Q: Which surface of the target, a DinB family protein from Bacillaceae, does this 93-residue minibinder cover?

Target: MLEIEYEWVKKTRQILLDQCKELNEDDFTKEFEFGFQSIRDSLVHVAGCYHAWLGSFVLSKTSSPLLTKEVIQTMQVGDIDRYFQEADRYVEEVIESFTDTFDELIEKEPSWKANGQVIGKTPRQLLIHSITHEFHHKGQIVIMLRLLGYTPENTDILVLE

Starting binder: GLTEEEEEEEEELLKEAAEAEDELSEAEDKLSMEGFTSKEAFEAFEDAADDLEDLVEKGVKLGYKKMIEYNEGFEAYKEFIKLVKLLYLRSQR

A: Mainly a helical face running from the target's Q125 to L147, along with the loop around its F34. The binder lies against it with helices 1 and 3. All structures and binding outcomes here are computed, and none has been measured.

Q: Call the best design so far the baseline. How should an E11->Y variant rank against it?

A: Far below it, by prediction. The binder's E11, in helix 1, sits near the target's E33, so removing a like charge might seem helpful. Yet with tyrosine the model cannot place the binder reliably. The old contact doesn't explain that loss.

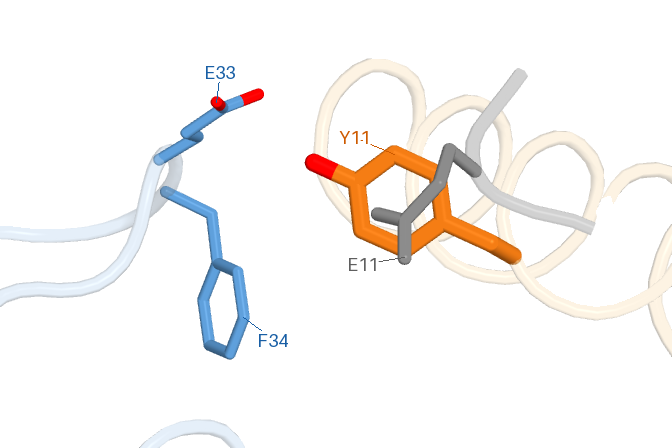
E11->Y near the target's E33 and F34, with the old side chain gray, the new one orange and target residues blue. These views use one predicted model apiece and draw its polar contacts as dashes; the description keeps to bonds found in a majority of the models.

Q: Is E72->P likely to reinforce the interaction?

A: No, predicted binding stays about the same, and the baseline is kept. The binder's E72, in helix 3, lies against the target's R146 and forms a salt bridge with it. Proline instead meets the target's V142 and T155, with the binder in a different pose. The new contacts may offset the lost ones.

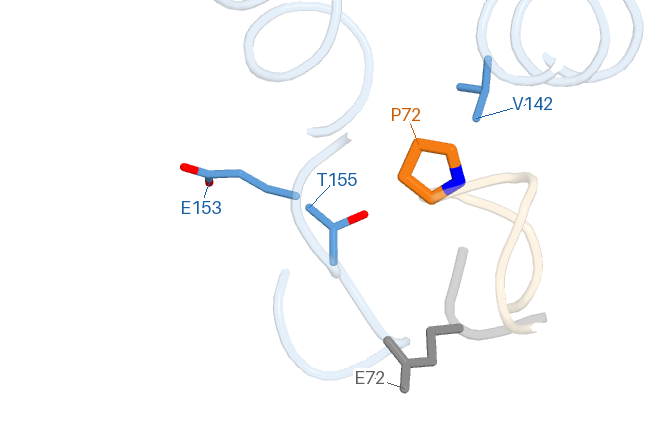
E72->P with the target's V142, E153 and T155, the old binder laid onto the new pose.

Q: Is the L14->E version a better binder than the baseline?

A: No, it is predicted to be far poorer. The binder's L14, in helix 1, rests against the target's F34, and with glutamate no dependable binding arrangement emerges. A charged group is probably a poor substitute for leucine beside that nonpolar ring.

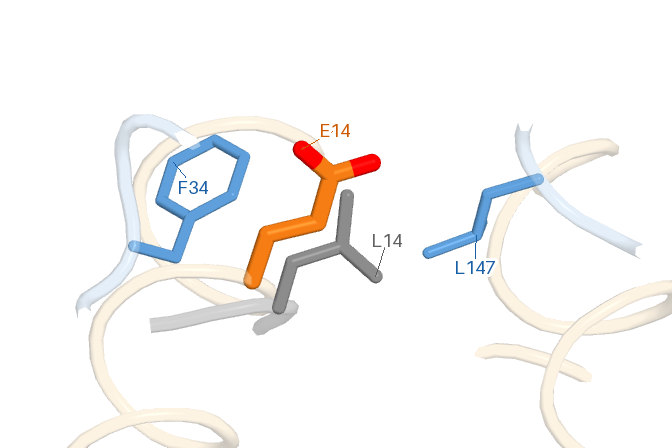
L14->E with the target's F34 and L147, the variant laid onto the earlier design's pose.

Q: Would a Y70->K variant outcompete the baseline?

A: No, it would be expected to lose badly. The binder's Y70, in helix 3, leans on the target's I143, and the lysine variant cannot be positioned with confidence. Plausibly the isoleucine needs a broad ring over it, which a flexible, charged chain cannot supply.

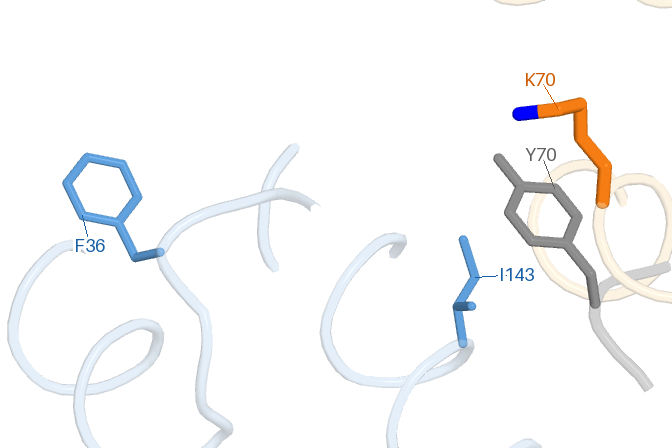
Y70->K with the target's F36 and I143.

Q: Do S25->T, D29->I and Y77->N together impair binding?

A: Yes, predicted binding is severely impaired. In helix 1, the binder's S25 touches the target's H136, and D29 the target's H129. In helix 3, Y77 hydrogen-bonds to that same H136 and lies across the target's G139, Q140 and I143. The variant has no reliable pose. Asparagine is probably too short to replace the tyrosine, but the blame cannot be divided among these edits.

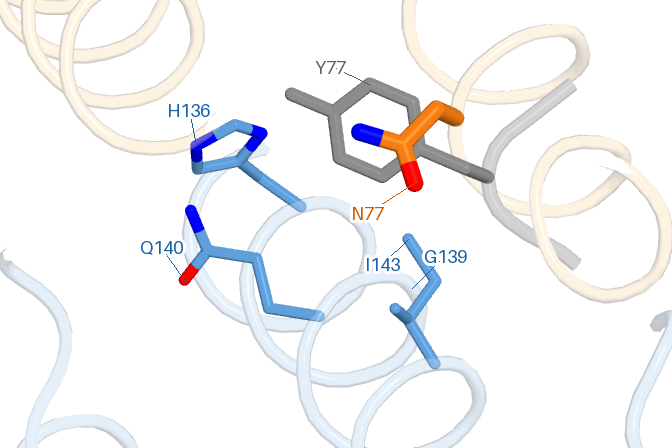
Y77->N with the target's H136, G139, Q140 and I143.

Q: Is a variant with K15->V, K66->L and E79->V likely to gain or lose affinity?

A: It is predicted to lose a great deal. The binder's K15, in helix 1, only grazes the target's F34, as K66 in helix 3 does the target's L147. The binder's E79 does more: despite lying against the target's like-charged D156, it forms a salt bridge with K138 and a hydrogen bond to the I157 backbone. Valine's side chain can make neither. That may matter, but with simultaneous edits and no trustworthy pose, the cause stays open.

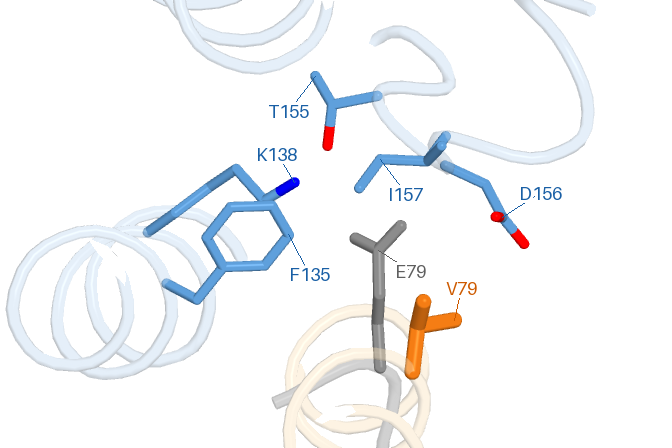
E79->V with the target's K138, D156 and I157, the variant laid onto the earlier design's pose.

Q: Where should an A18->Y variant rank against the baseline?

A: Far above it in the predictions, so it becomes the baseline. The binder's position 18, a turn along helix 1 from L14, contacts the target's F34 both before and after. The partner is unchanged, but tyrosine probably covers much more of that aromatic loop than alanine's methyl group can.

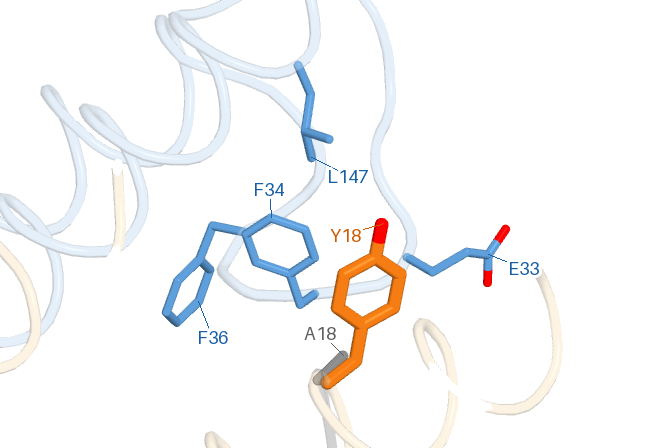
A18->Y with the target's E33, F34, F36 and L147.

Q: With Y18 in place, is E79->D likely to reinforce the interaction?

A: No, it is expected to undermine it, so E79 stays. In this baseline the binder's E79 rests against the target's D156 despite their like charges. Aspartate, one carbon shorter, loses that packing while its charge stays close, which may explain the decline. A contact gained between the binder's D29 and the target's H129 does not make up for it.

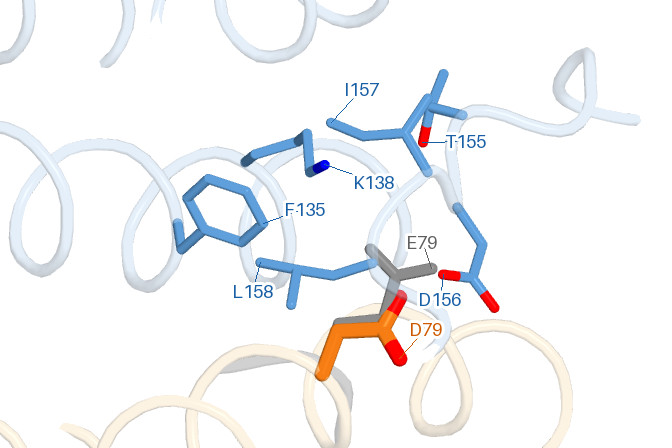
E79->D with the target's F135, K138, D156 and I157.

Q: Does G73->Q make a better binder?

A: No, a much poorer one, as modelled. The binder's G73, in helix 3, lightly brushes the target's G139, V142, I143 and R146. Glutamine leaves no convincing pose, probably because the helices approach too closely here to admit a long side chain.

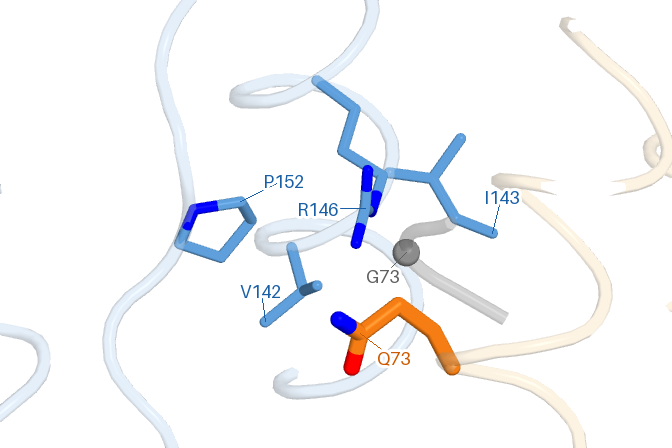
G73->Q with the target's V142, I143, R146 and P152.

Q: Would a variant with A17->L, E21->Q and K66->Q outcompete the baseline?

A: Plausibly yes. It is predicted to bind better, and all three edits carry forward. The binder's position 17 has no consistent target contact either way, and 66 still only skims the target's L147. In helix 1, Q21 keeps the glutamate's hydrogen bond to the target's Q140 and adds contact with the target's F36, whose ring may suit a neutral amide better.

Elsewhere, the binder's Y18 also reaches that ring, and its E69 takes over from E72 in the salt bridge to the target's R146. The binder's E28 and Y77 lose their packing against the target's T132 and I143, respectively. No single edit can be credited.

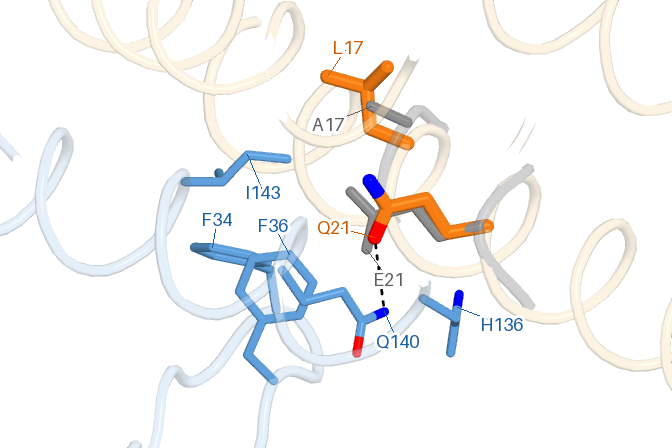
E21->Q and A17->L with the target's F34, F36 and Q140.

Q: Does Y77->F impair binding?

A: Yes, computed binding falls sharply. The binder keeps its ring against the target's H136 and G139, but without the hydroxyl it loses this hydrogen bond to H136 and the contact with Q140. Helix 1 contacts shift too: L14 leaves the target's F34, and Y18 trades the target's G35 and F36 for E33. The binder's S25 now hydrogen-bonds to H136 and its Q21 meets F34, without rescuing the variant. The hydroxyl seems to help hold the whole interface in register.

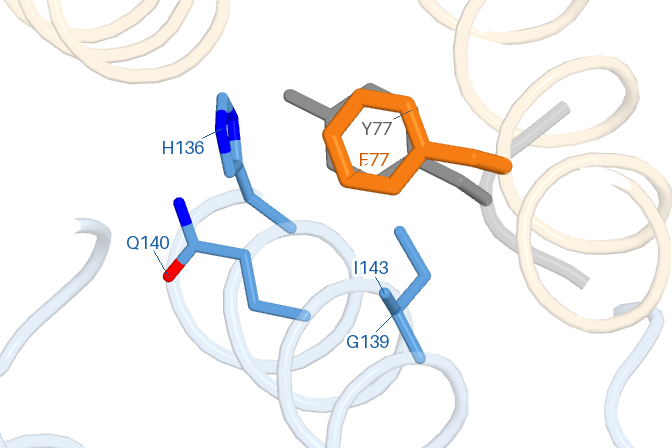
Y77->F with the target's H136, G139, Q140 and I143.

Q: Is an R90->L variant likely to gain or lose affinity?

A: Likely neither. Predicted affinity holds, and the baseline stays. The binder's position 90, near the end of helix 3, makes no lasting target contact as arginine or leucine, which presumably explains the indifference.

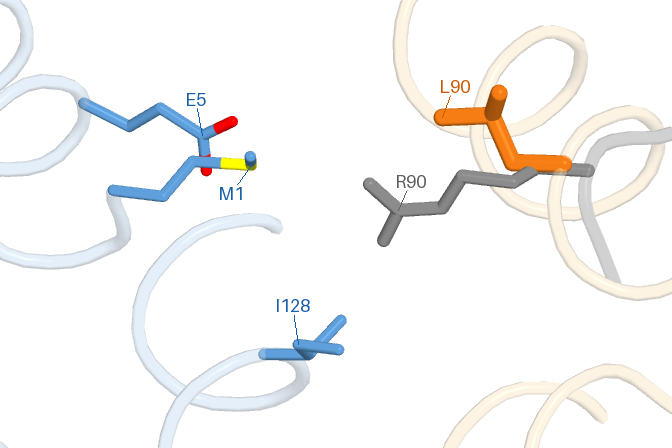
R90->L with the target's M1, E5 and I128.

Q: How should a variant with the binder's M33->E rank?

A: About level with the baseline, by prediction, so methionine is kept. From helix 1 it nestles against the target's W53, K121, L126 and H129, with a backbone hydrogen bond to K121. Glutamate merely brushes the target's K121 and Q125. The binder also loses Y18's contact with the target's F34 and S32's hydrogen bond to H129. These losses would suggest a decline, so the contacts don't explain the tie.

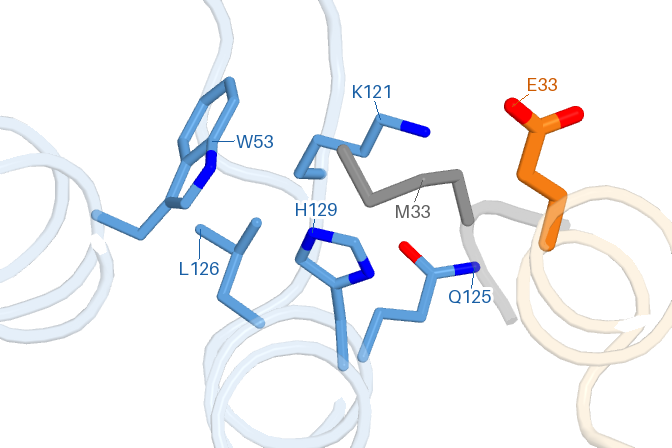
M33->E with the target's W53, K121, Q125, L126 and H129.

Q: Are K15->R, F36->Y and E69->Q in the binder likely to reinforce the interaction?

A: No, it is expected to stay much as it is, and none is adopted. The binder's position 15 still grazes the target's F34, and its loop residue 36 lies on the target's I128 with either ring. Q69, in helix 3, gives up the salt bridge to the target's R146 but hydrogen-bonds to that residue's backbone and touches L147, while the binder's E72 resumes the bridge. Other contacts come and go, including the loss of Y18's with the target's F34. The changes may simply cancel.

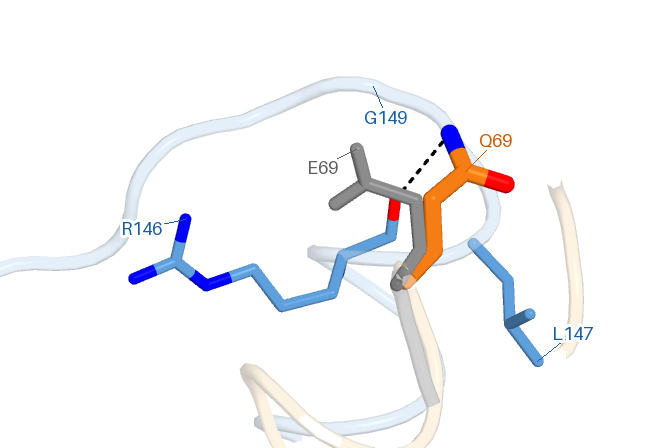
E69->Q with the target's R146, L147 and G149.

Q: Is the Q66->L version a better binder than the baseline?

A: No, it is predicted to be poorer. The binder's Q66, in helix 3, hardly reaches the target's L147, whereas leucine settles against it. Pairing two leucines looks favorable, so the contacts leave this loss unexplained.

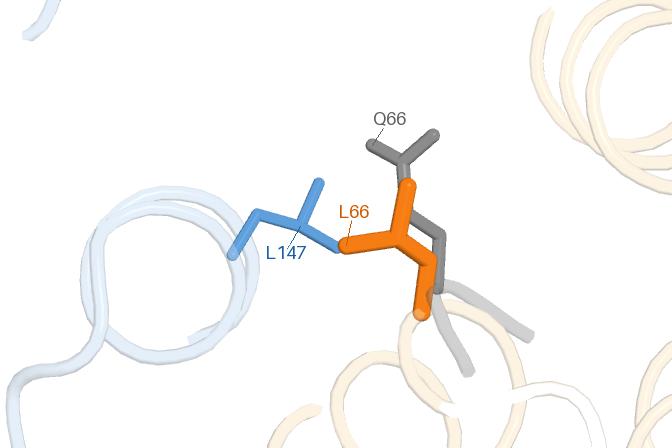
Q66->L with the target's L147.

Q: Which design comes out best overall?

A: The one carrying A17->L, A18->Y, E21->Q and K66->Q. It is predicted to bind far better than the start, with a confidently modelled interface.

Its sequence: GLTEEEEEEEEELLKELYEAQDELSEAEDKLSMEGFTSKEAFEAFEDAADDLEDLVEKGVKLGYKQMIEYNEGFEAYKEFIKLVKLLYLRSQR

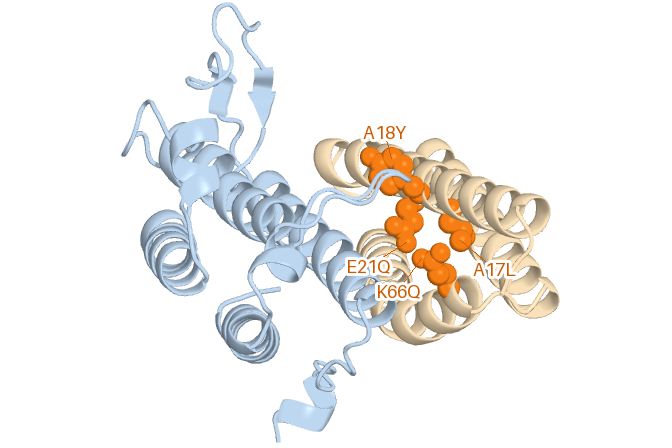
The whole final complex, with the target pale blue, the binder pale orange and side chains that differ from the start as orange spheres.

Q: What does this target want from a binder?

A: The predictions favor nonpolar and aromatic cover for the target's F34 to F36 loop, from leucine at binder position 14 and tyrosine at 18. Along helix 3, they favor a ring at 70 over the target's I143, glycine at 73 where space appears tight, and tyrosine at 77 with its hydroxyl reaching the target's H136. Glutamine at binder position 21 fits beside the target's Q140, though its benefit appears only alongside L17 and Q66. The binder's F80 and L83 cover the target's T132 and F135, but no variant tests them.

The predictions disfavor charged replacements at binder positions 14 and 70, bulk at 73, removing the hydroxyl at 77 and shortening the acid at 79, as well as tyrosine at 11 and leucine at 66. Positions 33, 72 and 90 tolerate the replacements tried, with no predicted gain.